Recognition of RibT by a helical minibinder

A binder for this site on RibT, a protein from Bacilli, has to cover exposed hydrophobic side chains while accommodating the lysines, aspartates and polar loops around them. Burying the former is generally favorable, whereas taking water from the latter is costly unless they gain new partners.

The target sequence was: MLIRYKKAFEKIAMGLLSFMPNEKDLKKLQQTMKQYETEDNWQLFLWKEEDIVGLIGAFKTDSTLEVQHISVNPSHRHEGIGKSMVKHLREMHSELEVKPNSDTASFFEKCDEPELCSENREEQ

The starting binder, 88 residues long, was: QEEEEEEEIEELLERLERLLEEFEREMEGEDDHEDFKELYRFFFQIFQYFKKMLKKGGLSKKEKKELKERLKFFIKLMKEFLKEDLQQ

In silico complex, binder last:
């Protein structure tokens, strides 16, 4: 289930974000969290099962939703969570073009191939 | 040289395990910490994932370097989270 980020989830969100290539610095993580908390064009969502196990964050313009961050708890990979987050984001913003950036492009490339996104064993 | 790299990764895993034990002790001393319990489960799952990766073997030199860097960062992150809880 895709839920909106809340301050109460900050530490889990930071943990998930740290798997992104440009978020392995504590100061940068804190800046990224502040950006999602204070700027309306920066929207952060969490994938909640029993626990929060996934994260997808995007920058919204008038016509696009550019995915800046996408991360899945490595213990829950190969369950199709990444594909599900992208699908729900597209459904939530059906009037906008959901597209990747340079950091998320390889993830989207695999998600556009349904079998590879959820079942790619090499993604570990 | 390869033996030294694996020893460093094992030492980092031991440090991460000790931090998990510290997290667990903080939970035992406090009431109604659902957010803290979820955070503990998150880091425990990450620790088990990294331990499983090393035990499985066959990691390339690049993969070992990445594992070591991730372990160092998670130790730093967990220490920061523990520090914040103690100061509050």
């Amino acid at each position: 289930m895709l839920i909106r980020y809340k301050k109460a989830f900050e530490k889990i969100a930071m943990g998930l974000l740290s798997f992104m290539p440009n978020e392995k610095d504590l100061k940068k993580l804190q800046q990224t969290m502040k950006q999602y908390e204070t700027e309306d064009n920066w929207q952060l969502f969490l994938w909640k099962e029993e626990d929060i196990v996934g994260l997808i964050g995007a920058f919204k313009t008038d016509s696009t939703l550019e995915v800046q961050h996408i991360s899945v708890n490595p213990s829950h990979r190969h369950e199709g969570i990444g594909k599900s987050m992208v699908k729900h984001l597209r459904e939530m913003h059906s009037e906008l073009e959901v597209k990747p950036n340079s950091d998320t492009a390889s993830f989207f490339e695999k998600c556009d191939e349904p079998e590879l996104c959820s079942e790619n064993r090499e993604e570990q | 040289q390869e033996e030294e790299e694996e020893e460093e990764i094992e030492e980092l895993l031991e440090r991460l395990e000790r931090l998990l034990e510290e997290f667990e002790r903080e939970m035992e001393g406090e009431d109604d910490h659902e957010d803290f319990k979820e955070l503990y489960r998150f880091f425990f799952q990450i620790f088990q994932y990294f331990k499983k990766m090393l035990k499985k073997g066959g990691l390339s030199k690049k993969e070992k370097k990445e594992l070591k860097e991730r372990l160092k960062f998670f130790i730093k992150l967990m220490k920061e989270f523990l520090k914040e809880d103690l100061q509050q």

Its second and third helices formed the interface. All structures were computed, and each shift in binding reflects how a structure prediction model judged that variant's interface, with nothing measured. Below, target residues are marked as RibT's, and all others are the binder's.

The first trial changed F to H at position 42, Q to S at 45 and R to D at 70. F42 had touched RibT's I12, G15, L16 and N73, Q45 had hydrogen-bonded to RibT's N73 and S75, and R70 had lain near RibT's K24. Predicted binding improved, and this became the working design. H42 bonded to the backbone of RibT's I12, S45 kept both bonds, and D70 formed a salt bridge with RibT's K24. Turning repulsion into attraction plausibly helped, though no change was tested alone.

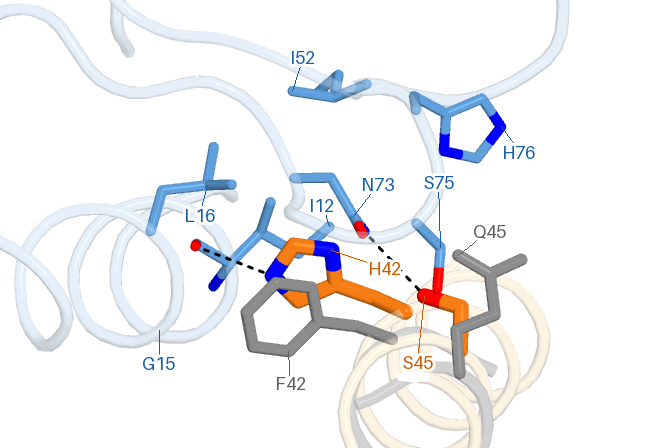
F to H at position 42 and Q to S at 45 near RibT's I12, G15 and N73, with old side chains gray, new ones orange and target residues blue. The close-ups each come from a single predicted structure, whose polar contacts are dashed; the description keeps to bonds found in a majority of the models.

Next came I to V at position 46, F to Y at 50 and M to A at 78. I46 and F50 had rested on RibT's F19, while M78 had no lasting target contact. The variant was a poorer predicted binder. V46 still reached that ring, but Y50 only grazed it and D70 left it, suggesting poorer hydrophobic burial.

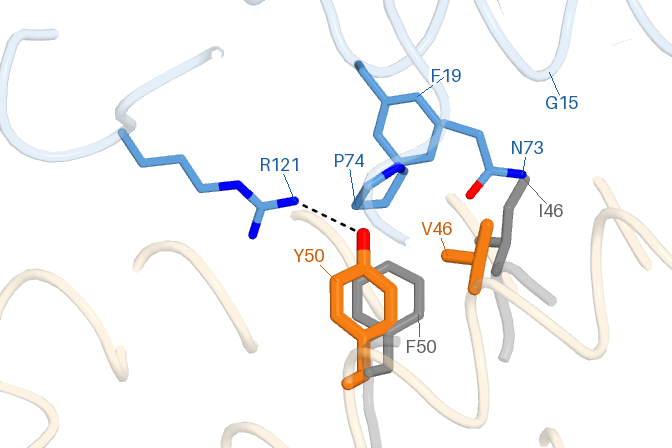
I to V at position 46 and F to Y at 50, near RibT's F19 and P74.

The third trial changed R to H at position 41, F to W at 73 and D to Y at 85. R41 and D85 had paired with RibT's D51 and K11 respectively, and F73 had nestled among RibT's S18, L26 and L29. Predicted binding was reduced. W73 hydrogen-bonded to the serine, perhaps too little compensation for losing both salt bridges.

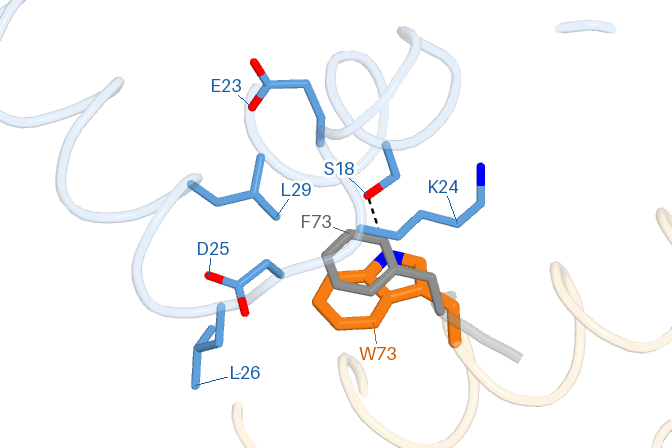
F to W at position 73, among RibT's S18, L26 and L29.

The fourth changed E to K at position 38 and F to R at 81. E38 had engaged RibT's K48 and I52 backbone, and F81 had covered RibT's K11 and M14. This was predicted to be severely damaging. No reliable binding arrangement emerged, so repulsion from the target's lysines is only a conjecture.

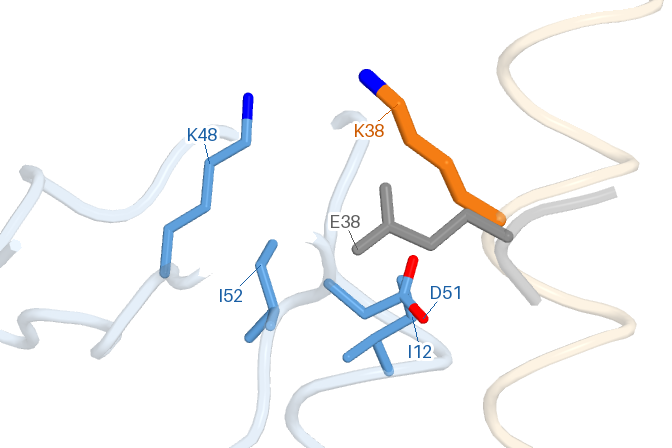
E to K at position 38, near RibT's K48, D51 and I52.

The fifth combined K to L at position 56, outside the interface, with L to Q at 77, where the third helix met RibT's M14. A much weaker binder was expected. Q77 bonded to RibT's S18 and touched its L29, but an amide probably suited these largely hydrophobic surroundings poorly.

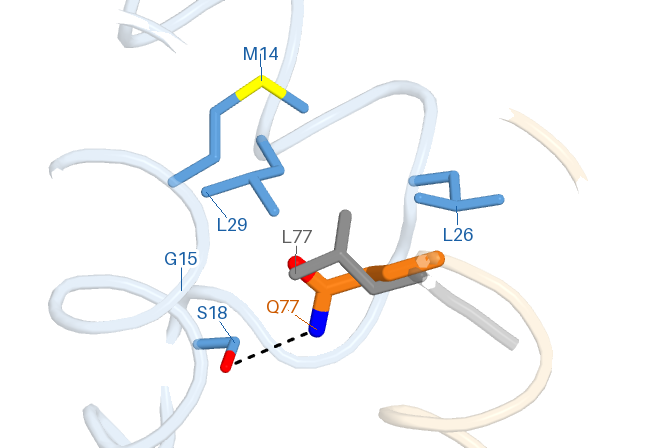
L to Q at position 77, near RibT's M14, S18 and L29.

The sixth changed Y to N at position 49, F to M at 50 and E to M at 80, whose respective partners were RibT's P74, F19 and L26. Predicted binding fell. All three contacts survived, though S45 lost its bond to RibT's S75. Removing two rings may have thinned the packing.

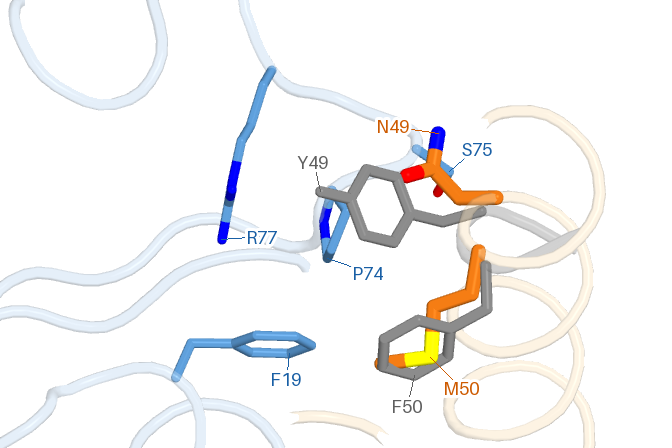
Y to N at position 49 and F to M at 50, near RibT's F19 and P74.

The seventh changed Y to F at position 49, F to Y at 50 and L to F at 77, residues that had lain against RibT's P74, F19 and M14. Predicted binding dropped sharply. F77 touched more target residues, Y50 moved to RibT's P74, and H42 and S45 lost backbone hydrogen bonds. The bulkier F77 may have disturbed the fit.

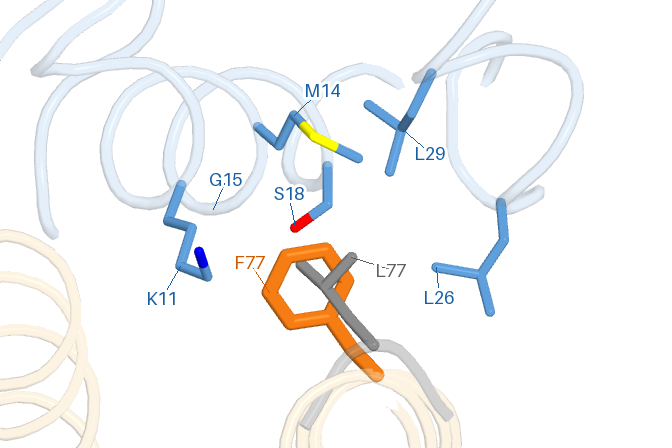
L to F at position 77, among RibT's M14, G15, L26 and L29.

In the eighth, R to K at position 41 and F to W at 43 altered second-helix partners of RibT's D51 and K11. The result was a far poorer predicted binder. K41 kept the salt bridge, but W43 scarcely reached its lysine and E38 lost its bond to RibT's I52 backbone. Conserving charge and aromatic character was apparently insufficient.

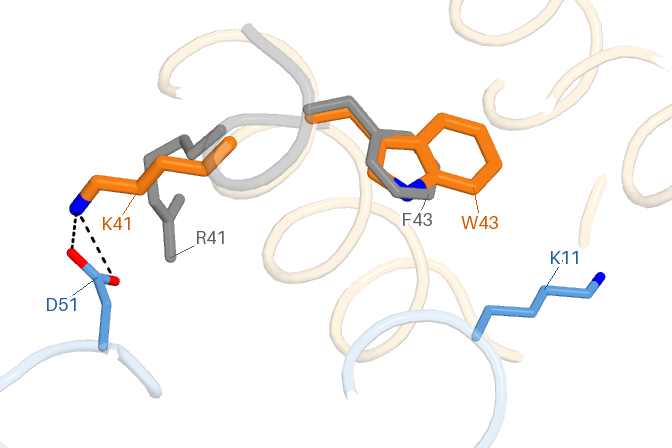
R to K at position 41 and F to W at 43, near RibT's D51 and K11.

The ninth changed H to V at position 42, D to N at 70 and E to D at 84. H42 had contacted RibT's I12 and L16, D70 had paired with its K24, and E84 had brushed its K11. Predicted binding was essentially unchanged, and the working design stayed. V42 still touched RibT's I12, D84 had no steady partner, and N70 hydrogen-bonded to RibT's K24, suggesting that a neutral partner could serve that lysine.

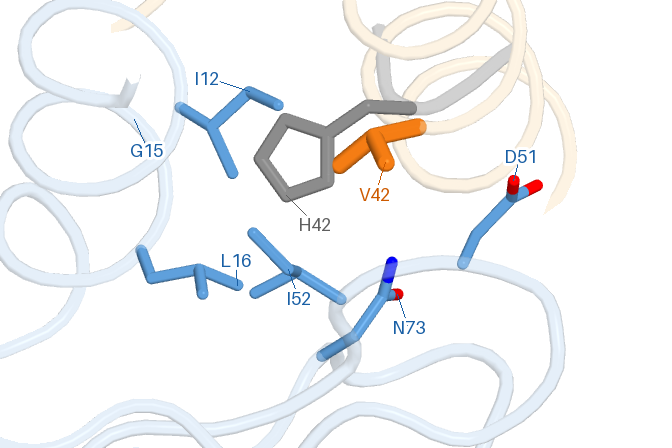
H to V at position 42, near RibT's I12, G15 and L16.

The tenth changed F to Y at position 23, K to A at 56 and L to I at 86, one per helix and none in sustained contact with RibT. The set was predicted to be damaging. The replacements made no lasting contacts either, leaving the result unexplained.

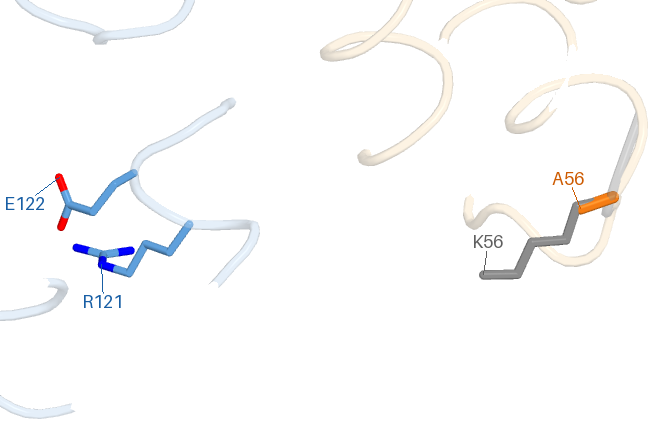
K to A at position 56, with RibT's R121 and E122.

The eleventh paired F to Y at position 50 with D to F at 85. F50 had leaned on RibT's F19, and D85 had formed a salt bridge with its K11. This was predicted to be advantageous, and both changes entered the working design. Y50 settled on RibT's P74 and F85 had no steady partner, while D35 and F36 engaged RibT's K11, the former through a salt bridge. The benefit may have come from this reorganization around the lysine.

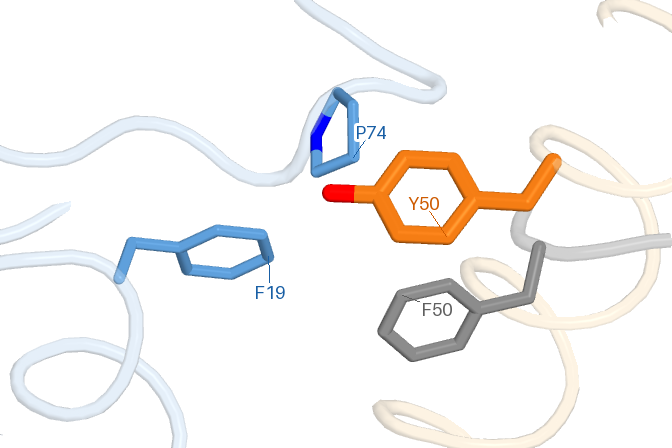
F to Y at position 50, near RibT's F19 and P74.

The twelfth changed D to E at position 35 and E to M at 38, the partners of RibT's K11 and I52 backbone. A weaker binder was expected. Both replacements kept their packing, but the salt bridge and backbone hydrogen bond disappeared, a likely source of the loss.

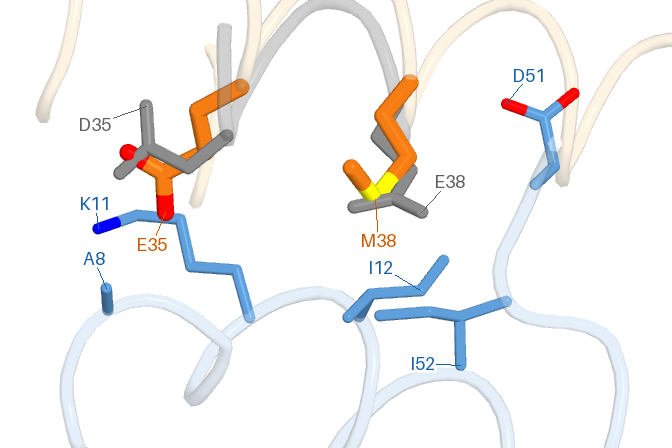
D to E at position 35 and E to M at 38, near RibT's K11, I12 and I52.

The thirteenth changed Y to F at position 49, L to R at 77 and E to Q at 84. Y49 had touched RibT's P74 and S75, L77 its M14 and L29, and E84 its K11. Predicted binding was greatly reduced. The binder shifted, with F49 keeping its contacts, Q84 bonding to RibT's Q30, and R77 to its S18 and the backbone of its E23 and K24. Arginine probably sought polar partners at the expense of hydrophobic packing.

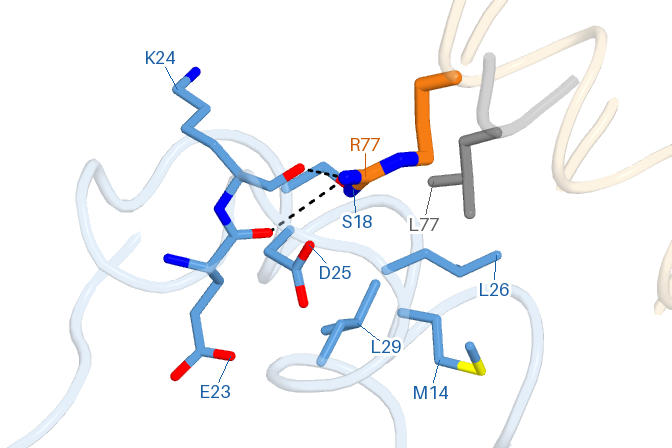
L to R at position 77, near RibT's M14, S18, E23 and K24.

The fourteenth joined E to M at position 38, beside RibT's I12 and I52, with F to V at 73, whose ring spanned RibT's S18, K24, D25, L26 and L29. This made a much poorer predicted binder. M38 moved to RibT's F9 and V73 retained only the lysine contact, so both helices may have loosened together.

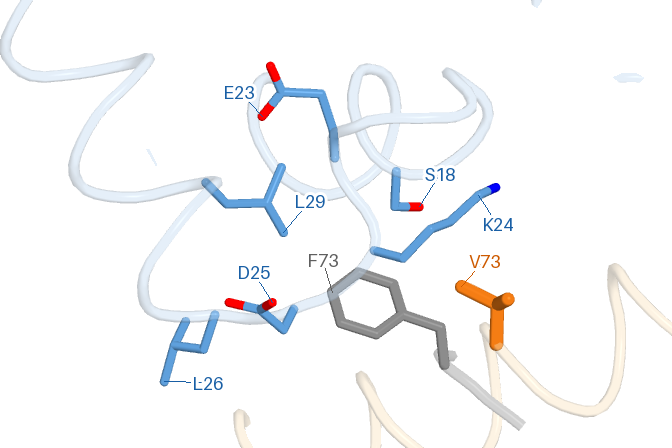
F to V at position 73, near RibT's K24, L26 and L29.

The fifteenth repeated F to V at position 73, now with D to E at 35, the partner of RibT's K11. Predicted binding declined. E35 kept the salt bridge and V73 touched RibT's S18 and K24, but F36 and E38 lost packing. Several small losses may have added up.

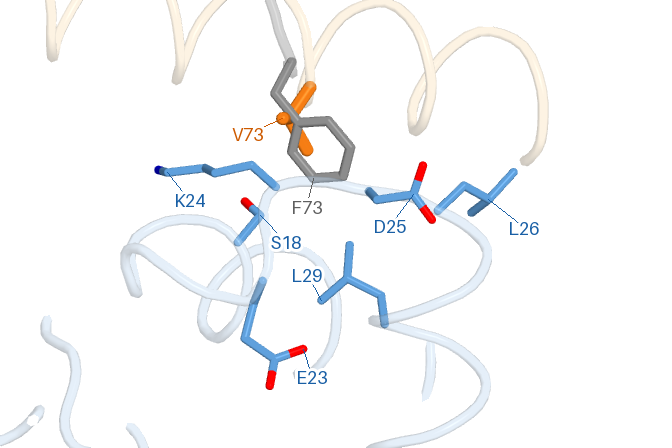
F to V at position 73, near RibT's S18 and K24.

The sixteenth combined F to V at position 73 with L to V at 67 and E to M at 80, two positions then lacking steady target contacts. The set was predicted to be tolerated, but was not carried forward. V73 again touched only RibT's S18 and K24, while M80 and L77 reached its L26, possibly compensating for the missing ring.

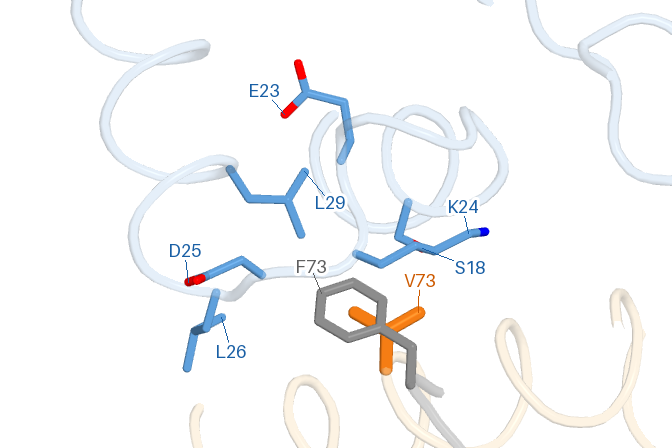
F to V at position 73, near RibT's S18, K24 and L26.

The seventeenth changed D to L at position 35, Y to A at 49 and F to Y at 81. D35 had paired with RibT's K11, Y49 had covered its P74 and S75, and F81 its K11 and M14. Weaker binding was predicted. A49 kept its contacts, L35 turned to RibT's F9, and Y81 bonded to the lysine's backbone but left the methionine. The lost salt bridge and packing probably outweighed that bond.

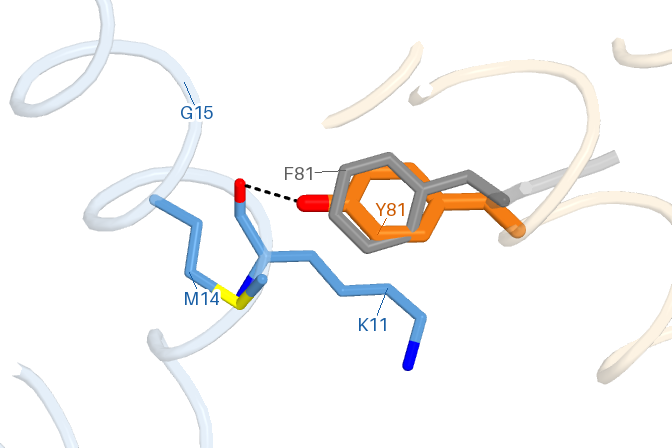
F to Y at position 81, near RibT's K11, M14 and G15.

The best design came from the eleventh trial and carried H42, S45, Y50, D70 and F85. It was a far better predicted binder than the start, with a confidently modelled interface.

Its sequence was: QEEEEEEEIEELLERLERLLEEFEREMEGEDDHEDFKELYRHFFSIFQYYKKMLKKGGLSKKEKKELKEDLKFFIKLMKEFLKEFLQQ

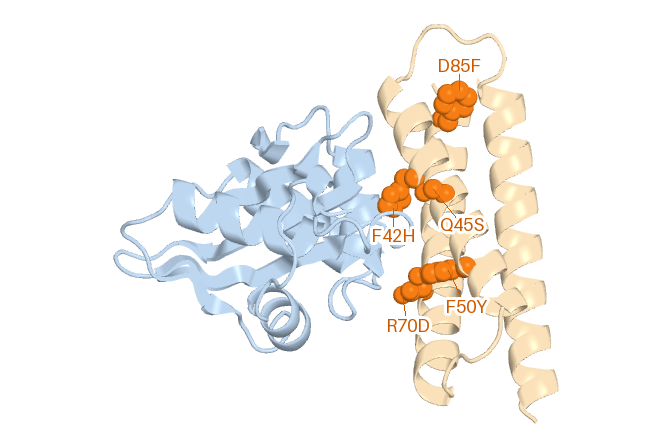
The final complex, with RibT pale blue, the binder pale orange and side chains differing from the start as orange spheres.

Because changes always came in groups, the preferences of this site are inferences. The predictions favor a hydrophobic center, with leucine at 77 against RibT's M14 and L29, phenylalanine at 81 over its K11 and M14, and I46 and F74 on its F19. They favor aromatic rings at 49 and 50 beside RibT's P74, and phenylalanine at 73, where valine was tolerated only when other residues covered RibT's L26.

Around that center they favor matched polar partners: D35 and E84 for RibT's K11, R41 for its D51, E38 for its I52 backbone, S45 for its N73, and aspartate or asparagine at 70 for its K24. Histidine at 42 offered a bond to the target's backbone, although valine was tolerated. They disfavor polar, charged or bulkier replacements for L77, loss of the glutamate at 38, and positive charges beside the target's lysines.